# A nanobody against an archaeal threonyl-tRNA synthetase editing domain

The surface covered by this nanobody was made mostly of beta strands, with a short stretch of loop, and mixed aromatic and aliphatic side chains with small polar ones. It belonged to an archaeal protein containing a threonyl-tRNA synthetase editing domain. Every structure and outcome here came from a prediction model, and real binding may differ.

The target sequence: MKMLLVHCDYFSYLTTQRTKVAEEIASGCKSCAIKDALVIFVTAEKYDAENPSKVVGKGIEEIISKAKQLGVKNLVIFPFVHLSEQVSDSDVAMGIMEELHERLRSLGYSVDKAPFGWEKVFSLTSKGHPLAESSRTIRP

The starting nanobody: EVQLVESGGGLVQAGESLRLSCAASGSTSDILQTGWYRQPPGKQREGVAAITGNGVTLYAESVKGRFAISKANAKNTVYLQMNSLRPEDTAVYYCKVITPSGDYWGQGTQVTVSS

Modelled complex:
């Protein structure tokens, strides 16, 4: 699993069109706008299928460590297949995103999960400080 | 709480223009985004355009260059200018507002574009 973590002053997205692998959304569409958030762009990889829960556990540790360092309570999990050439099957990716979402919420964070398999238009303004942008590679 | 009133829908011919309004009332000081969504006949609701609290505009590719979103902060109102309307723009148009305390939807306004 690969992650790009961006401390944003402002982050916003809007779902525009579903794809064939789109997860169901209760209203048929979703949008987000949030201030002072850690946005986590997540690519699930083929190797993550060996032990998804272990990959999620390690990912949670890295996300919490960064969130505490920054003093951030607002998180966005954003499915983003472009961090790796070794992308997982959609079912594995959806399961990883859902488990990340539920476990971070259970730890007391405000967490938005962008819907998997939807086209989205988004904007971000990074905070631009030395710790605002980081990446992680996580293996089972 | 936030209450939303949409207006400006109607029946027009292809190539004409309409202006939709979304007037917000109640706890409006912390609006993070106002967006427009549409539900075409027999289809799912889809995102059209949005404007953030800091003035960033977002557009679906299908409406880019034809539609323009703007806000009048003094009136707590967001506008969707719809130019060069096409029959495929026929839908119920919904306003949505995002705040830190929750999301709020309008009742919808019908836009019908005849050929």
């Amino acid at each position: 699993m690969k992650m790009l973590l961006v401390h944003c002053d402002y982050f916003s997205y809007l779902t525009t069109q579903r794809t064939k692998v789109a997860e169901e959304i209760a209203s048929g569409c979703k949008s987000c706008a949030i201030k002072d958030a850690l946005v986590i762009f997540v690519t699930a990889e083929k190797y993550d299928a060996e032990n998804p829960s272990k990959v999620v556990g390690k990912g949670i540790e890295e996300i919490i460590s960064k969130a505490k360092q920054l003093g951030v309570k607002n998180l966005v999990i954003f499915p983003f297949v472009h961090l790796s050439e070794q992308v997982s099957d959609s079912d594995v990716a959806m399961g990883i995103m859902e488990e990340l979402h539920e476990r971070l919420r259970s730890l007391g964070y405000s967490v938005d999960k962008a819907p998997f398999g939807w086209e989205k238009v988004f904007s971000l303004t990074s905070k631009g400080h030395p710790l605002a942008e980081s990446s992680r590679t996580i293996r089972p | 709480e936030v209450q939303l009133v949409e207006s400006g829908g109607g029946l027009v011919q292809a190539g004409e223009s309409l202006r939709l309004s979304c007037a917000a009332s109640g706890s409006t000081s912390d609006i993070l985004q106002t967006g427009w969504y549409r539900q075409p006949p027999g289809k799912q609701r889809e995102g059209v355009a949005a404007i953030t609290g800091n003035g960033v505009t977002l557009y679906a590719e299908s409406v880019k260059g034809r539609f323009a979103i703007s806000k009048a902060n003094a009136k707590n109102t967001v506008y969707l200018q719809m130019n060069s309307l096409r029959p495929e723009d026929t839908a119920v148009y919904y306003c949505k507002v995002i705040t830190p305390s929750g999301d709020y939807w309008g009742q919808g306004t019908q836009v019908t574009v005849s050929s």

Residues were numbered sequentially along each chain, without an antibody numbering scheme. Each trial made a pair of mutations in the parent, the best binder up to that point.

## The CDR2 and CDR3 contacts

The first trial's variant, N54D with Y59F, showed a predicted gain in affinity. In the binder's CDR2, Asp54 lay against target Tyr10 as the asparagine had, while Phe59, lacking the tyrosine hydroxyl, still only grazed target Val121. Nearby, binder Leu58 gained contact with target Leu14. That extra hydrophobic packing may have helped, though neither mutation could be credited alone. This variant became the parent.

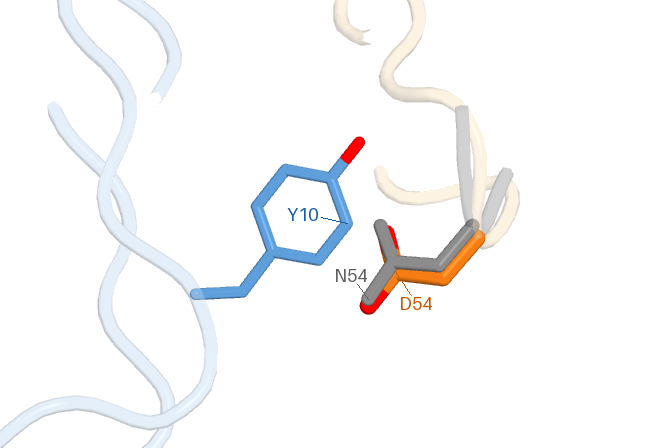
N54D beside target Tyr10, with the old side chain gray, the new one orange and target residues blue. Throughout, dashed lines are the polar contacts of just the one model drawn; the description keeps to bonds found in a majority of the models.

Within the binder, V56F with I98V decreased the predicted affinity. In CDR2, Phe56 merely brushed target Ser123 and Thr125. In CDR3, Ile98 had packed against target Ser31, Cys32 and Ala33, but the shorter valine only skimmed Ser31 and Ala33. New hydrogen bonds from binder Gln33 to target Ser31 and the Tyr13 backbone apparently did not compensate, and the parent stayed.

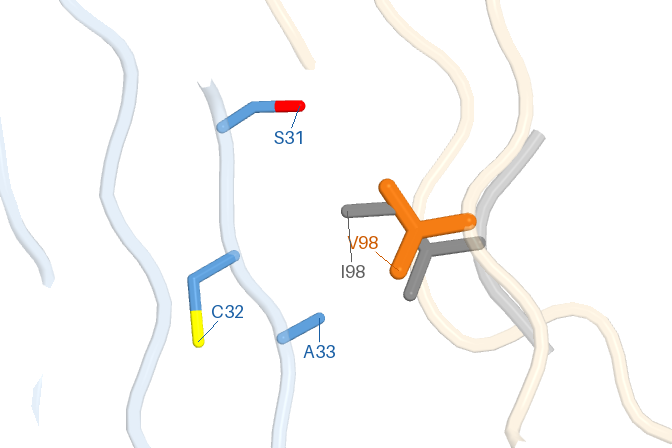
I98V beside target Ser31, Cys32 and Ala33.

For the K96I and I98L variant, binding probably improved, according to the model. Binder Ile96 gave up the lysine's hydrogen bond to target Ser31 and made no lasting contact, while Leu98 kept the packing on target Ser31, Cys32 and Ala33. In the binder's framework, Tyr37 gained hydrogen bonds to the backbone of target Thr15 and Lys30, although binder Leu58 lost touch with target Ser12. Removing a charge that was costly to bury may have let the surfaces settle together. Both mutations were carried into the new parent.

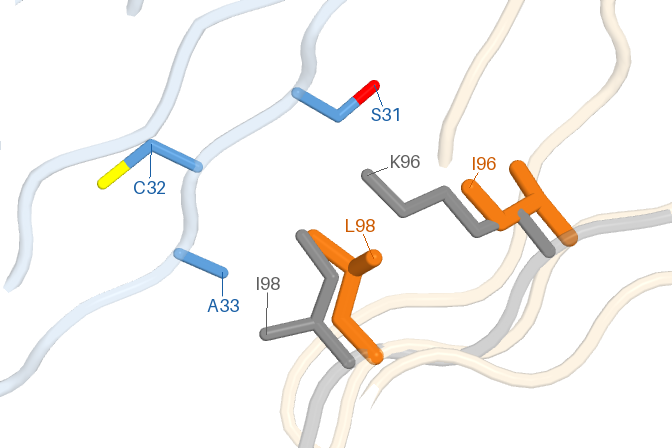
I98L and K96I with target Ser31, Cys32 and Ala33.

## CDR2, from the turn to the flanking strands

Versus that parent, G53T with D54S was predicted to bind far worse. The backbone of binder Gly53 had hydrogen-bonded to target Tyr10, and Asp54 had rested on the same residue. Neither replacement held a stable contact with the target. Glycine allows backbone angles that threonine resists, so the turn may have changed shape. The parent was retained.

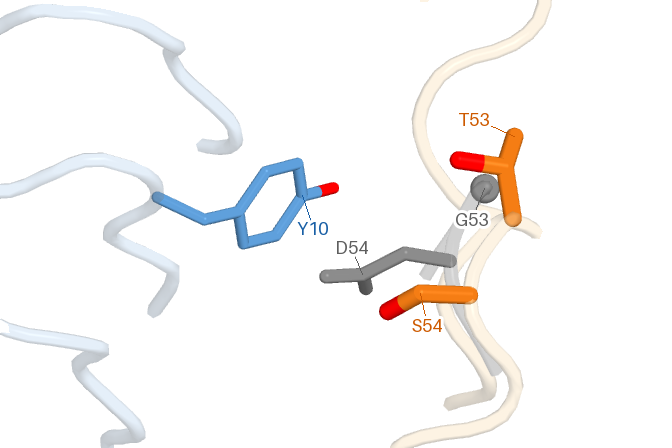
G53T and D54S near target Tyr10.

From what the model said, A50P with L58P likely diminished binding by a large margin. Binder Ala50 had been just within reach of target Leu14, while Leu58 had packed against target Leu14, Val121, Phe122 and Ser123. The variant could not be placed reliably on the target and was dropped. Proline lacks a backbone amide hydrogen and may have distorted the strands supporting CDR2.

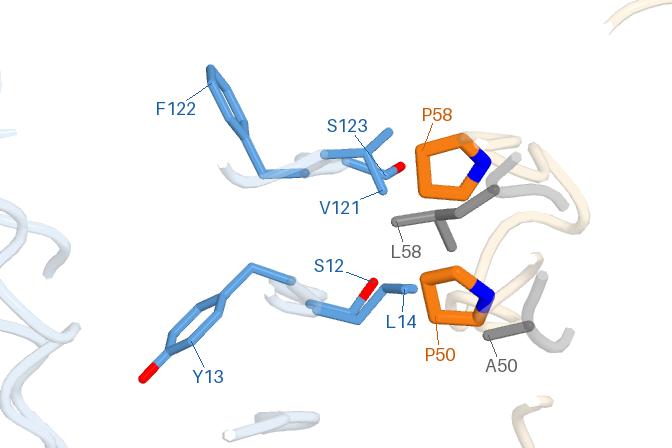
L58P and A50P, overlaid on the parent's pose, with target residues including Leu14, Val121, Phe122 and Ser123.

Binding was evaluated next for G53F with L58R, which hurt it badly in the prediction. The model found no convincing arrangement for the complex, so new contacts could not be read. A bulky ring at the binder's glycine turn and a charge facing target Leu14 and Val121 were both plausible causes. Neither mutation was kept.

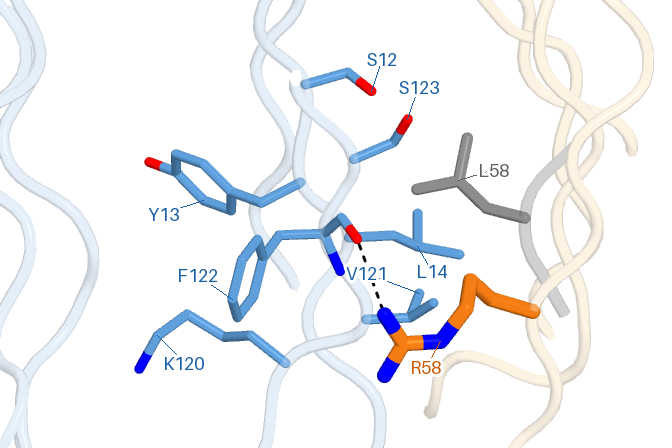
L58R near target residues including Leu14, Lys120, Val121 and Phe122.

## CDR1 and its CDR2 neighbors

The variant L32F with D54M showed a large predicted loss in affinity. In CDR1, binder Leu32 had packed on target Ala33 and Lys35 and made a backbone hydrogen bond to target Tyr10. Phenylalanine kept that bond and the Ala33 contact but lost Lys35. Binder Met54 still lay on Tyr10, yet Gly53 lost its bond there. The larger side chains may have shifted both loops, and the parent stood.

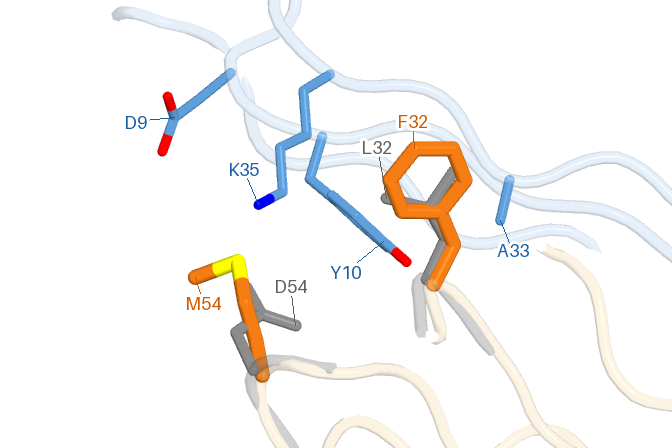
L32F and D54M with target Asp9, Tyr10, Ala33 and Lys35.

Introducing V56I with F59W lowered the computed affinity. Both larger side chains stayed at the fringe, binder Ile56 grazing target Ser123 and Thr125, and Trp59 grazing target Val121. Binder Glu46 and Leu58 picked up contacts with target Thr16 and Ser12 respectively, but Gly53 and Asp54 both let go of target Tyr10. The added bulk seemed to have displaced the CDR2 turn, and the variant was set aside.

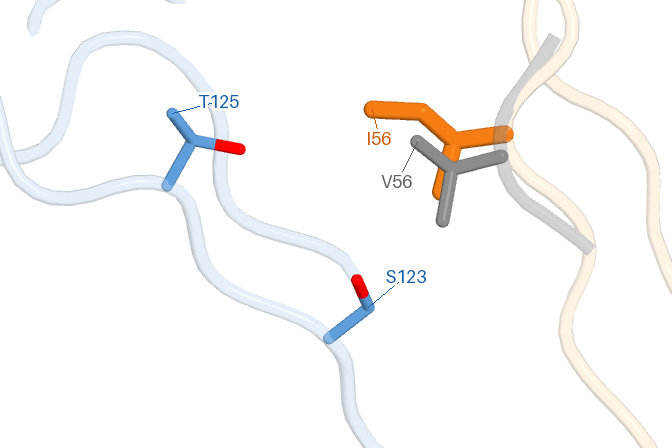
V56I beside target Ser123 and Thr125.

For L32I with A50G, modelled binding deteriorated sharply, and no trustworthy complex emerged. Isoleucine branches closer to the backbone than leucine and may have fitted poorly against target Ala33 and Lys35. Glycine removed the binder's methyl group near target Leu14 and could have loosened the strand. With no contacts to separate these ideas, the cause stayed open, and the parent was unchanged.

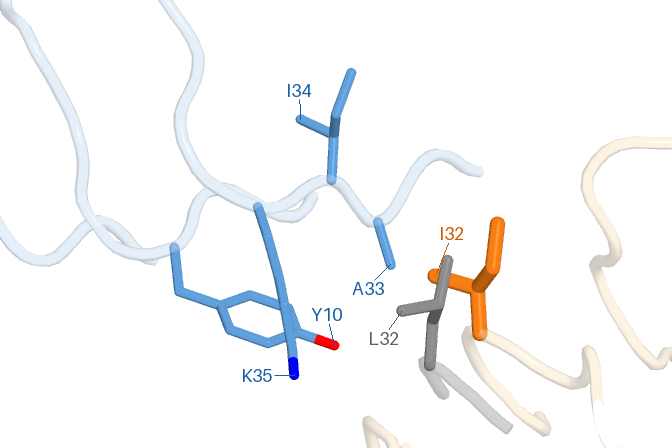
L32I near target Tyr10, Ala33, Ile34 and Lys35.

Compared with the parent, T52D with F59V was expected to bind far worse. Binder Asp52 kept the threonine's packing on target Tyr10 and added a hydrogen bond to it, while Val59 remained marginal at target Val121. Binder Gln33, Tyr37 and Gly47 also gained hydrogen bonds, to target Ser31, Thr15 and Thr16 respectively. However, binder Leu32 lost its hold on target Tyr10, Ala33 and Lys35. The new polar contacts apparently could not replace that CDR1 anchor, and the variant was discarded.

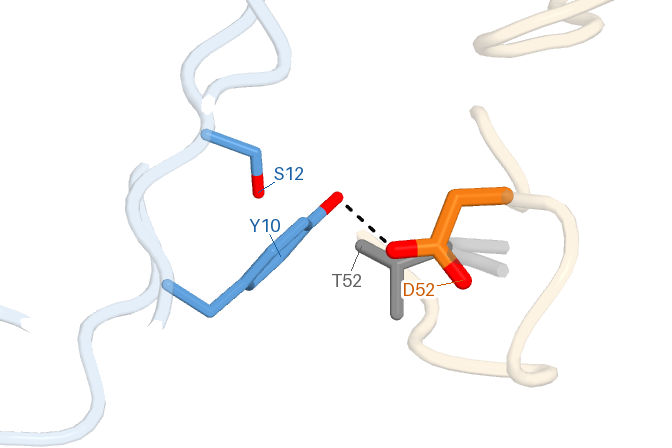
T52D beside target Tyr10 and Ser12.

## The hydrophobic contacts at positions 58 and 32

By the model's account, L58S with F59P likely weakened binding greatly. The binder's position on the target became uncertain. Serine was probably too small and polar to cover target Leu14, Val121 and Phe122 as leucine had, and the adjacent proline may have disrupted the binder's strand. The parent remained.

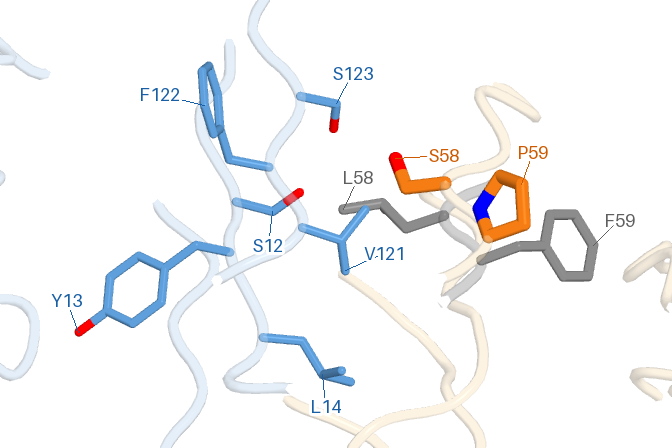
L58S and F59P near target residues including Leu14, Val121, Phe122 and Ser123.

The next trial evaluated L32N with F59L, which hurt predicted binding. Binder Asn32 retained the backbone bond to target Tyr10, but traded leucine's packing on target Ala33 and Lys35 for a hydrogen bond to the Ala33 backbone. Binder Leu59 hardly reached target Val121, and Gly53 lost its bond to Tyr10. A polar amide seemed a poor substitute for hydrophobic contact here, and neither mutation was adopted.

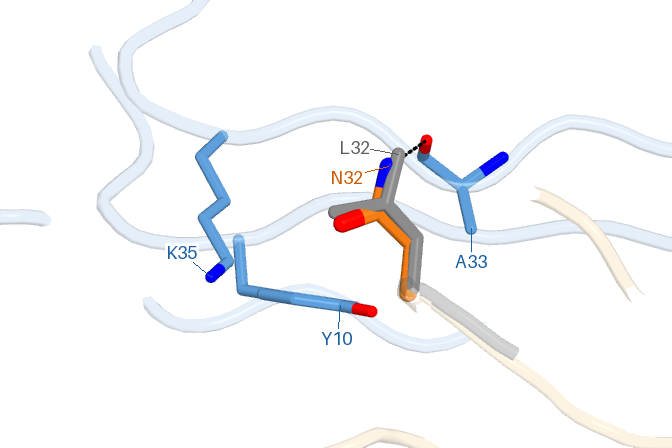
L32N with target Tyr10, Ala33 and Lys35.

The variant L32F with L58F gave a steep drop in predicted affinity. Both binder leucines had been well packed, one on target Ala33 and Lys35, the other around target Leu14 and Val121. With rings in their place, the model could not settle on a binding mode. Since both positions stayed hydrophobic, size or shape was the likelier problem. The parent was kept.

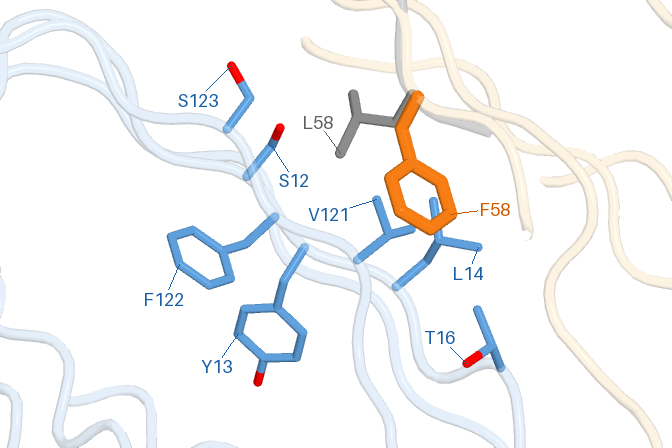
L58F, overlaid on the parent's pose, with target residues including Leu14, Thr16, Val121 and Phe122.

## The base and tip of CDR2

Within the binder, A50I with D54L greatly decreased the modelled affinity. Binder Ile50 now packed on target Leu14, which alanine had only brushed, and Leu54 stayed on target Tyr10. But binder Leu58 lost Leu14, and Tyr37 and Gly47 lost their hydrogen bonds to the backbone of target Thr15, with Tyr37 gaining one to the target's Ser31 backbone. Isoleucine may have acted as a wedge between the framework and the target. The variant was not taken forward.

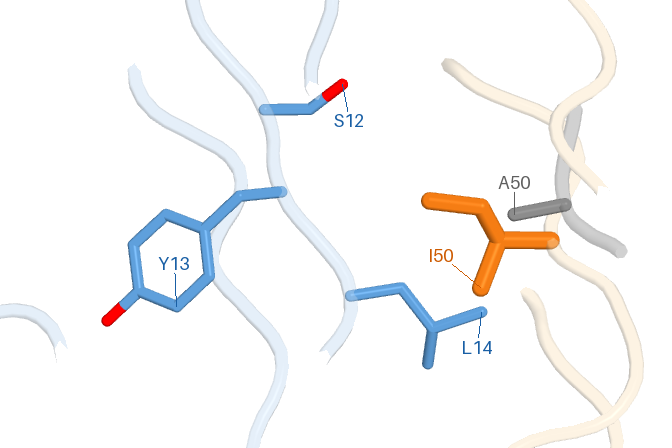
A50I beside target Ser12, Tyr13 and Leu14.

For A50Q with G53A, predicted binding deteriorated severely, with no dependable placement of the binder. Glutamine put a long polar side chain where a methyl group had sat near target Leu14, and alanine may have strained the binder's turn at target Tyr10. Either could have been responsible, and the parent stayed.

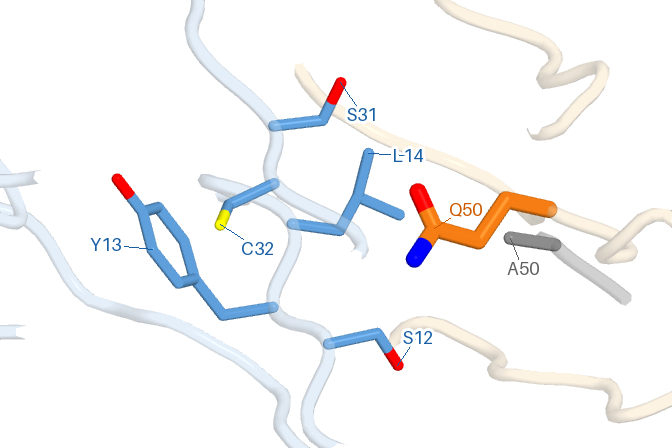
A50Q near target Ser12, Tyr13, Leu14, Ser31 and Cys32.

## The whole interface

The best design came from the third trial and carried N54D, Y59F, K96I and I98L. It was predicted to bind far better than the starting nanobody, with a confidently modelled interface.

Its sequence: EVQLVESGGGLVQAGESLRLSCAASGSTSDILQTGWYRQPPGKQREGVAAITGDGVTLFAESVKGRFAISKANAKNTVYLQMNSLRPEDTAVYYCIVLTPSGDYWGQGTQVTVSS

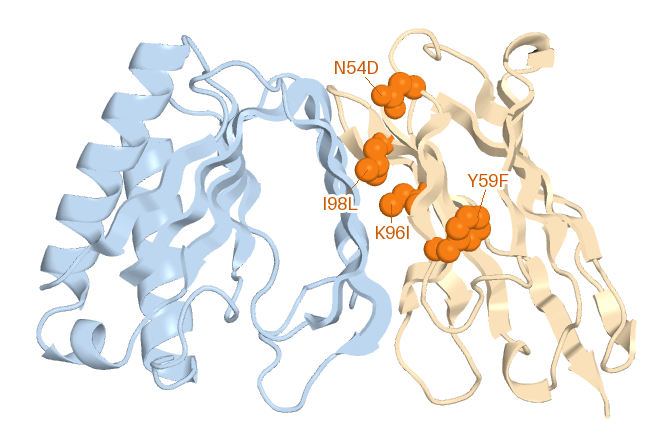
The final complex, with the target pale blue, the binder pale orange and the side chains that differ from the start as orange spheres.

Because mutations came in pairs, preferences at single positions remained inferences. The predictions favored leucine at binder position 32 against target Ala33 and Lys35, at 58 against target Leu14 and Val121 through Ser123, and at 98 against target Ser31 through Ala33. Around target Tyr10, they favored the backbone hydrogen bonds of binder Leu32 and Gly53, with Thr52 and Asp54 packed alongside. They also favored a small alanine at binder position 50, valine at 56, phenylalanine at 59 and an uncharged isoleucine at 96.

Untested binder positions carried the rest. Gln33 hydrogen-bonded to target Ser12, Gln44 to target Arg18, and Gly47 to the target's Thr15 backbone. Tyr37 combined packing on target Leu14 with hydrogen bonds to target Thr15, Lys30 and Ser31, and joined binder Arg45 and Trp105 around target Cys29.

The predictions disfavored variants that replaced binder Gly53, Ala50, Leu32 or Leu58, shortened position 98, put proline in the CDR2 strands or added bulk at the rim. Above all, they favored keeping snug hydrophobic packing and the hold on target Tyr10 over trading either for new hydrogen bonds.